The target is an SRPBCC domain-containing protein from an Actinomycetes bacterium.

Target sequence: MHEVRHVTFTNELRFAKPRGEVFEAFLDTQKWFQVSYGQERLKEVVNERRVGGQIYEDWGDGMGKLYGTIGWWDPPAGFAQTSHQLGGGITLNHRYEFTEEDGETVLRHECSAFGPISEEMADGIRWHGSLETFAEQLSAWIERGEVVPPPEA

Starting nanobody, numbered sequentially along the chain: QVQLVESGGGLVQPGGSLRLSCAASGFISRIFLMAWFRQAPGKEREGVSWLKGYNGKTTYVDSVKDRFTISRHNANNTVYLQMNMLKPEDTAIYYCAASPFDFLLDRLTEFHYWGQGTQVTVSS

Predicted structure:
Amino acid sequence: MHEVRHVTFTNELRFAKPRGEVFEAFLDTQKWFQVSYGQERLKEVVNERRVGGQIYEDWGDGMGKLYGTIGWWDPPAGFAQTSHQLGGGITLNHRYEFTEEDGETVLRHECSAFGPISEEMADGIRWHGSLETFAEQLSAWIERGEVVPPPEA
Amino acid sequence: QVQLVESGGGLVQPGGSLRLSCAASGFISRIFLMAWFRQAPGKEREGVSWLKGYNGKTTYVDSVKDRFTISRHNANNTVYLQMNMLKPEDTAIYYCAASPFDFLLDRLTEFHYWGQGTQVTVSS
Repeated sequence: MHEVRHVTFTNELRFAKPRGEVFEAFLDTQKWFQVSYGQERLKEVVNERRVGGQIYEDWGDGMGKLYGTIGWWDPPAGFAQTSHQLGGGITLNHRYEFTEEDGETVLRHECSAFGPISEEMADGIRWHGSLETFAEQLSAWIERGEVVPPPEA
Repeated sequence: QVQLVESGGGLVQPGGSLRLSCAASGFISRIFLMAWFRQAPGKEREGVSWLKGYNGKTTYVDSVKDRFTISRHNANNTVYLQMNMLKPEDTAIYYCAASPFDFLLDRLTEFHYWGQGTQVTVSS
């Protein structure tokens, strides 16, 4: 059993698009985050778009993977979810806030992970959970409507 | 779509060496966790070695530490398992596996891509 840790981090991205457009494009997860648990089985990522709604991978026939449950839903200002997708007694909390500054949309992401997390797992959570890791993919999709490959090795 | 094909298994004497290959088709990226598993007759499939894509770190189960080495060759999209000082207890079908996330995944239930396996037999 790993030592209990509370891993927290924030990141911030800016887009030259109106807040409503950025919010809706961000929700189309498959366009900028082309990696999934289901991969070829994945039919779609579903977001139920309400407080208490689920966000999950649909693989058909009731099969899939739950990403999390929406605890705050206030489009286009933001939303938040709580996730147990990593298993192992780890709780993830993601909060996404969208504001407008000087004609741009600012997306602020806060993440916290709590549970039995080794130092190595904490590094992985920060890397995989950071929107900056996917900055090229997000910019391509949100600003240009282009789907580009995930980060290379 | 990711497909994994293992090769390099065979019959070898105790103390010998084999190198297993896992050729991947489709895209493999820094997001993926690559792993080798093995299953001896009548036993549960067990993890052997792991390679994290985002930082290149490797991990081994204690029974193979210092004898087995996992590595990746990006130019040909292939993951290797070099197995040295082989023992009869290493006899198993060896499977290559991939997961798009390298977090605390259930080892078997969270690896959605599996090869078909390659037999390694260590006998005198």

Every structure and every verdict on binding here comes from computation rather than experiment.

F32Y adds a hydroxyl to the binder's Phe32, a CDR1 residue with no steady target contact. Is predicted binding stronger or weaker?

Neither; it is about equal, and the starting design remains the current lead. Tyr32 only grazes the target's Val35, apparently offering little in this pose.

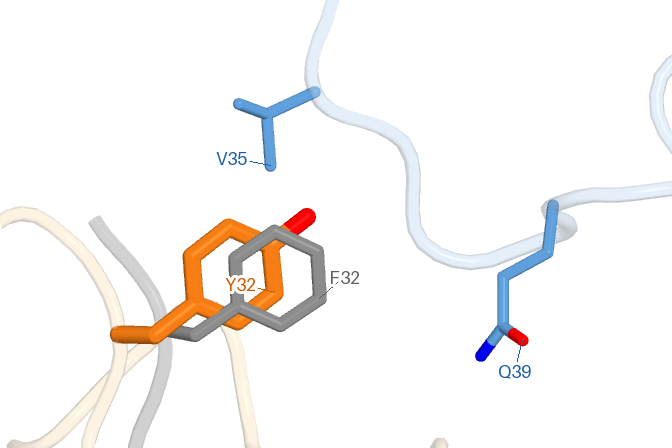
F32Y near the target's Val35 and Gln39, with the old side chain gray, the new one orange and target residues blue. These views use one predicted model apiece and draw its polar contacts as dashes; the text follows the consensus of the predictions, so the two can differ.

S29D/L104N alters Ser29 in CDR1, which brushes the target's Pro150, Pro151 and Ala153, and Leu104 in CDR3, which brushes its Leu86. Is this variant a better predicted binder than the current lead?

No, it is poorer, and is dropped. With no reliable pose, the cause is uncertain, though both substitutions put more polar groups beside nonpolar target residues.

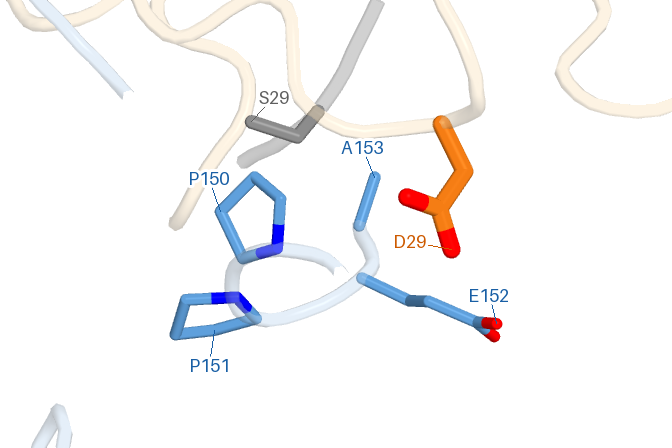
S29D, laid onto the earlier pose, beside target residues Pro150 to Ala153.

R30Q/Y54H replaces Arg30, which rests against the target's Trp127, Glu152 and Ala153, and Tyr54 in CDR2, which lies along its Asp123, Gly124 and Trp127, hydrogen-bonding to the Gly124 backbone. Is the predicted effect beneficial, detrimental or neutral?

Beneficial, and this becomes the current lead. Gln30 hydrogen-bonds to the backbone of the target's Gln34, while His54 bonds to Asp123 and keeps the Trp127 contact. The pose shifts: the binder's Ile31 leaves the target's Val35, Trp127 and His128, Phe32 reaches His128, and Lys52 gains a salt bridge to Asp123. Better polar pairing may explain the gain, but neither substitution can be credited alone.

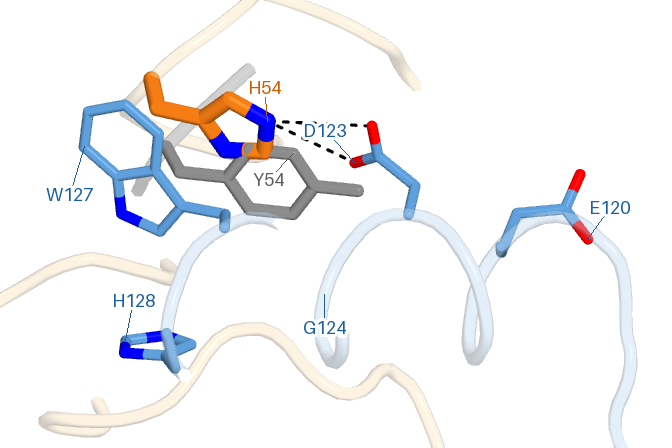
Y54H beside the target's Asp123, Gly124 and Trp127.

H54Y/R107D gives up His54's contacts with the target's Asp123 and Trp127 and reverses the charge of Arg107 in CDR3, which skims target residues Leu86 to Gly88. Does predicted binding survive intact?

No, it weakens, and the current lead stands. The pose is too uncertain to read. Losing the histidine's hydrogen bond could matter, as could bringing another acid toward an already acidic target.

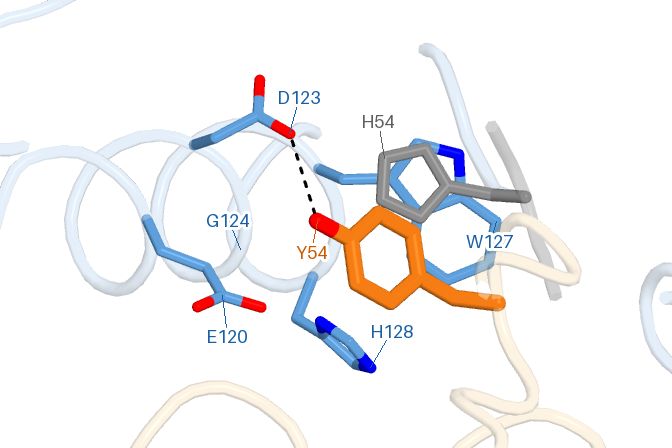
H54Y with the target's Asp123, Gly124 and Trp127.

H54V/D102Y changes the same histidine along with Asp102 in CDR3, which hydrogen-bonds to the target's His128 through both backbone and side chain but sits near the like-charged Asp123. Is binding predicted to be stronger or weaker?

Much weaker, so neither substitution is kept. No dependable pose emerges. Valine cannot hydrogen-bond to the target's Asp123, and tyrosine may be too bulky for position 102, outweighing any relief of charge repulsion.

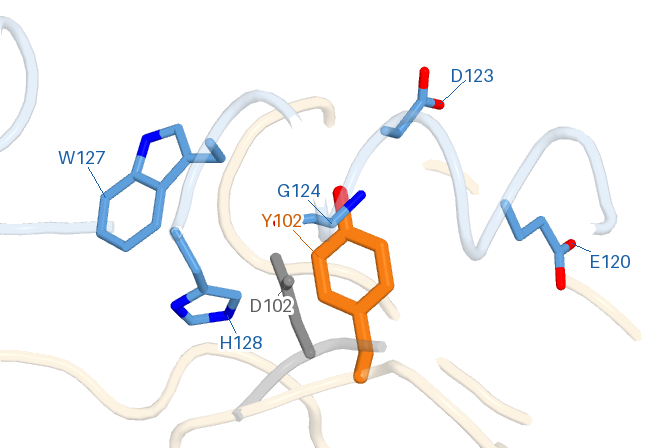
D102Y near the target's Asp123 and His128.

Y113F removes the hydroxyl from Tyr113 in CDR3, which leans on the target's Gln39 and hydrogen-bonds to Gln39 and Glu40. Does the variant outdo the current lead in predicted binding?

No, they are on par, and Tyr113 stays. Phe113 keeps the Gln39 contact without the hydrogen bonds, which suggests they add little, perhaps because water serves those polar partners equally well.

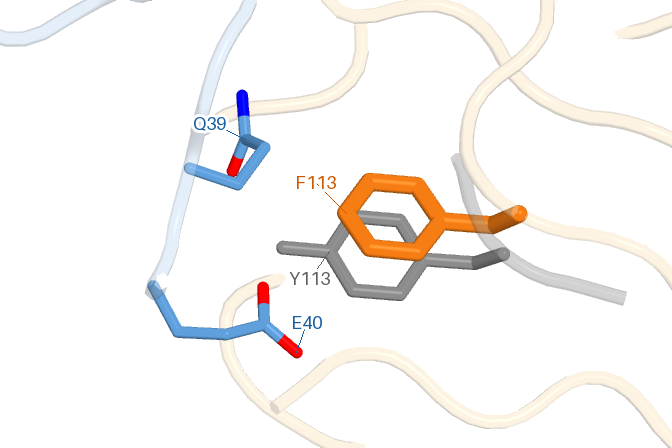
Y113F beside the target's Gln39 and Glu40.

F32Y/H112Q changes Phe32, now against the target's Val35 and His128, and His112 in CDR3, which contacts its Tyr37 and Gln39 and hydrogen-bonds to the Tyr37 backbone. Which label fits the prediction: beneficial, detrimental or neutral?

Beneficial by a large margin, making this the current lead. Tyr32 nestles among the target's Val35, Trp127, His128 and Ala153 and hydrogen-bonds to the Pro151 backbone, while Gln112 merely grazes Tyr37. F32Y did little before, so the shifted pose may have brought its hydroxyl within reach of a partner, although this pair does not isolate its effect.

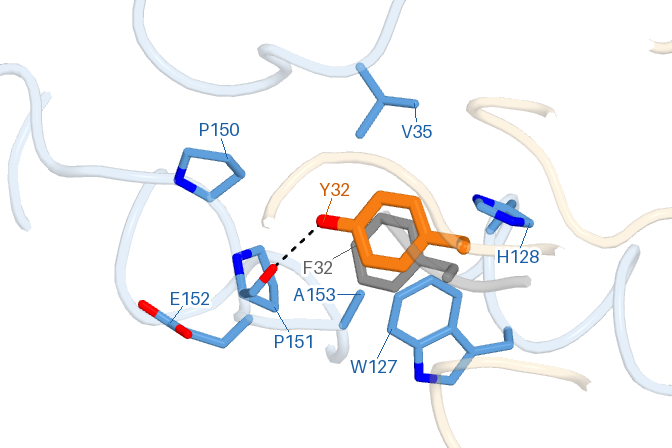
F32Y among the target's Val35, Trp127, His128 and Pro151.

K52R/D102Y replaces Lys52 in CDR2, which contacts the target's Glu120, bonds to its backbone and forms a salt bridge with Asp123, together with Asp102, the partner of the target's His128. Does binding hold up in the prediction?

No, it weakens sharply, and the variant is discarded. Arg52 retains only the contact with Glu120. Tyr102 lies against the target's Gly124 and His128 and bonds to the Gly124 backbone, but the His128 hydrogen bonds vanish, as does the bond from the binder's Arg107 to the target's Leu86. Both variants carrying D102Y fare badly, which casts suspicion on it without separating it from its companions.

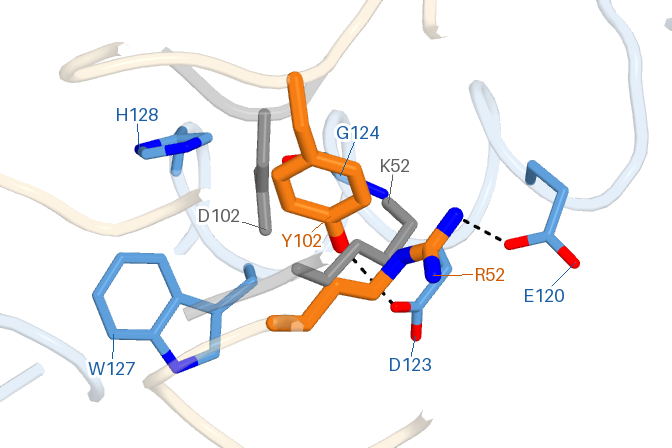
K52R/D102Y with the target's Glu120, Asp123, Gly124 and His128.

F101M/F103L removes neighboring aromatic rings from CDR3. Phe101 touches the target's Phe33, Val35, Ser36, Tyr37 and His128, and Phe103 touches its Leu86, Gly124, Ile125 and His128. Stronger or weaker predicted binding?

Far weaker, leaving the current lead in place. The model finds no convincing pose. Both replacements are hydrophobic, so shape probably matters here, though either substitution could be responsible.

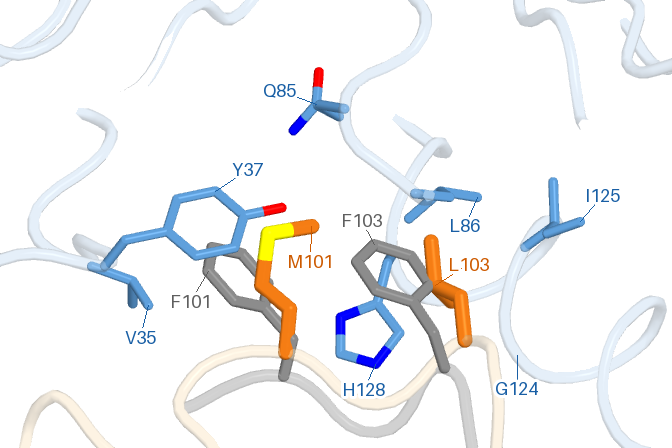
F101M/F103L near the target's Val35, Tyr37, Leu86, Ile125 and His128.

R107P replaces Arg107, which now hydrogen-bonds to the backbone of the target's Leu86. Is this a better binder than the current lead, as modelled?

No, it is far poorer, and Arg107 stays. Pro107 makes no lasting target contact. Proline cannot donate a hydrogen bond, and its rigid ring may also distort CDR3.

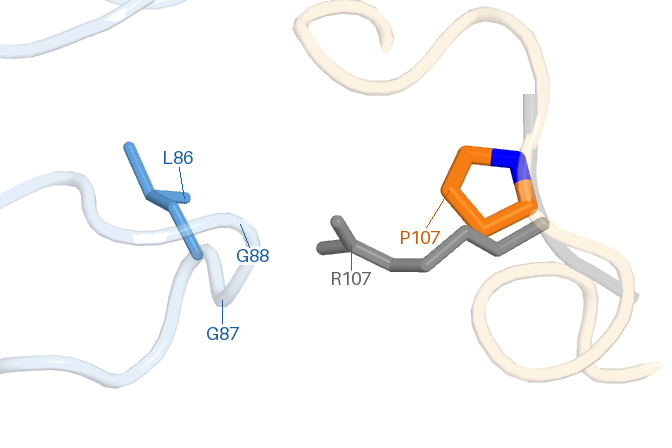
R107P beside the target's Leu86, Gly87 and Gly88.

T109D puts an acid in place of Thr109, a CDR3 residue without steady target contact. Is the expected effect beneficial, detrimental or neutral?

Beneficial, and the variant becomes the current lead. Asp109 also stays clear of the target, so contacts do not explain the gain. An effect on the loop's shape is possible.

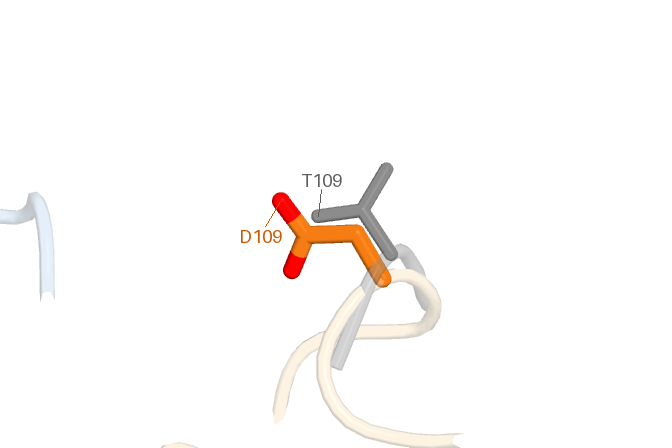
T109D, with no target residue close enough to be drawn.

F103I puts a branched aliphatic side chain where Phe103 meets the target's Leu86, Gly124, Ile125 and His128. Does predicted binding come through intact?

Yes, intact but no better, so it is not adopted here. Ile103 keeps those contacts and adds the target's Met121. This hydrophobic patch apparently does not require an aromatic ring.

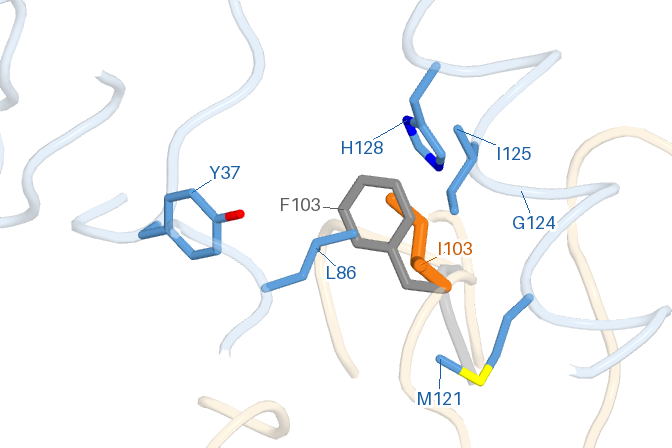
F103I among the target's Leu86, Met121, Gly124, Ile125 and His128.

T59I/F103I pairs that substitution of Phe103 with one at Thr59 in CDR2, which just reaches the target's Glu120. Does the model make binding stronger or weaker?

Stronger, and both enter the current lead. Ile59 rests against Glu120, presumably along its nonpolar stem, and Ile103 again adds Met121. The binder's Glu110 gains a salt bridge to the target's Lys65 and Gln112 bonds to the Tyr37 backbone, while Lys52 lies less closely against Glu120. Since F103I alone was neutral, the gain likely comes from T59I or from the combination.

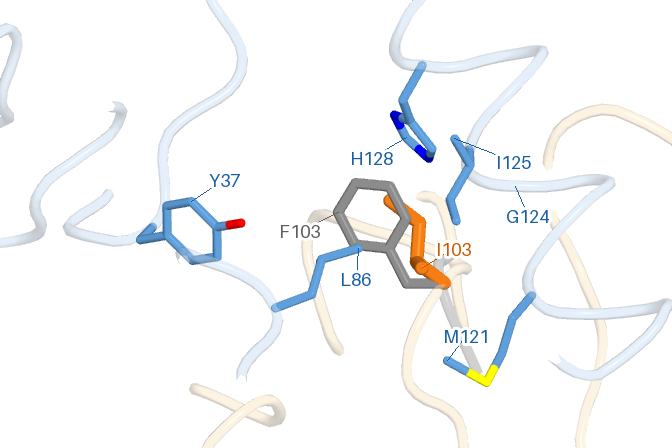
F103I with the target's Tyr37, Leu86, Met121, Ile125 and His128.

I28T/Y113G alters Ile28 in CDR1, which has no consistent target contact, and strips the side chain from Tyr113, which touches and hydrogen-bonds to the target's Gln39 and Glu40. Is the variant predicted to bind better than the current lead?

No, they are about level, and it is not kept. Gly113 loses contact, but Thr28 now hydrogen-bonds to Gln39 and Glu40. The binder's Val2 reaches Gln39 and Ser29 bonds to the target's Ser36, while Pro100 leaves Gln39 and Phe101 leaves Ser36. Gains and losses may simply cancel.

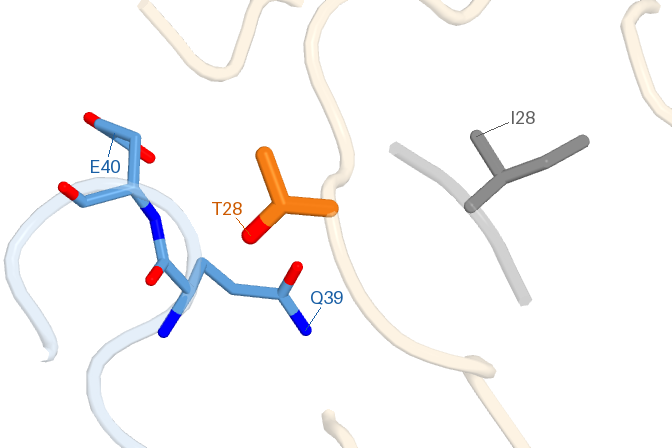
I28T beside the target's Gln39 and Glu40, with the old binder laid onto the new pose.

Q112H restores histidine in place of Gln112, which hydrogen-bonds to the backbone of the target's Tyr37. In the prediction, is that beneficial, detrimental or neutral?

Neutral, so Gln112 stays. His112 touches the target's Gln39 instead, and the salt bridge from the binder's Glu110 to Lys65 disappears. This tolerance suggests that Tyr32 supplied most of the earlier F32Y/H112Q gain.

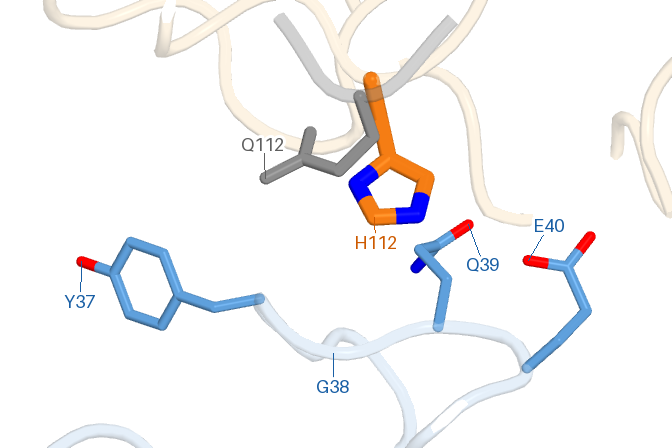
Q112H near the target's Tyr37, Gly38, Gln39 and Glu40.

S29Q/P100W enlarges Ser29, which brushes the target's Pro151 and Ala153, and Pro100 in CDR3, which sits against its Gln39. Does modelled binding survive intact?

No, it weakens, and the current lead is retained. Gln29 only skims target residues Pro149 to Glu152. Trp100 spreads over the target's Val35, Ser36 and Tyr37 and bonds to the Ser36 backbone, and Leu105 reaches Glu120. However, the binder's Gln112 loses its Tyr37 bond and Tyr113 eases away from Glu40. Added bulk or the loss of proline's rigidity may cost more than the new contacts supply.

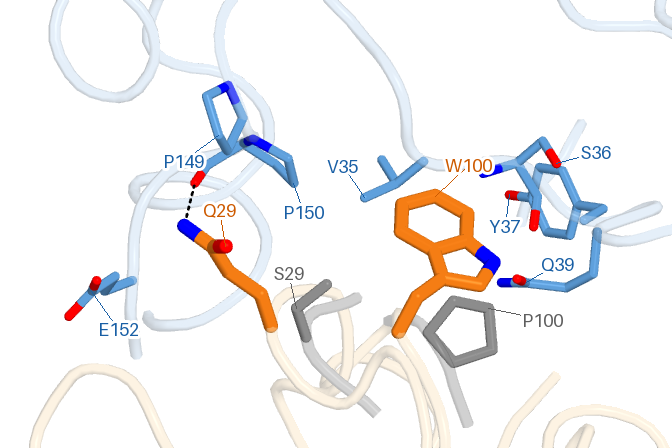
S29Q/P100W with the target's Val35, Ser36, Tyr37, Gln39 and Pro150.

The best design overall carries R30Q/F32Y/Y54H/T59I/F103I/T109D/H112Q. It is predicted to bind far better than the start, with a confidently modelled interface.

Final sequence: QVQLVESGGGLVQPGGSLRLSCAASGFISQIYLMAWFRQAPGKEREGVSWLKGHNGKTIYVDSVKDRFTISRHNANNTVYLQMNMLKPEDTAIYYCAASPFDILLDRLDEFQYWGQGTQVTVSS

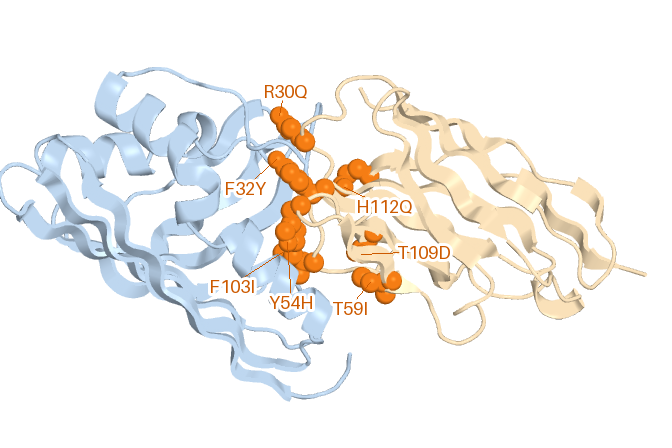
The whole final complex, with the target pale blue, the binder pale orange and side chains that differ from the start as orange spheres.

The predictions favor a binder that grips the target's helix from Glu120 to His128 and the loops beside it. At the center, they favor Tyr32, whose ring meets the target's Val35, Trp127 and His128 while its hydroxyl reaches Pro151. Alongside it sit the aromatic Phe101, against the target's Val35 to Tyr37, a small polar Asp102 bonding to His128, and phenylalanine or isoleucine at 103 covering Leu86 and Ile125.

The target's acidic Glu120 and Asp123 appear to suit positive charges and hydrogen-bond donors, supplied by the binder's Lys52, His54, Asn55 and Lys57, with Ile59 adding nonpolar contact. Arg107 and Gln30 bond to the target's backbone at Leu86 and Gln34, and Asp109 helps for reasons the contacts do not reveal. Binder positions 112 and 113 are more forgiving.

The clearest thing to avoid is proline at binder position 107. On evidence from paired substitutions only, the predictions also disfavor tyrosine at 102, replacing His54, removing the rings at 101 and 103 together, and the S29D/L104N and S29Q/P100W combinations.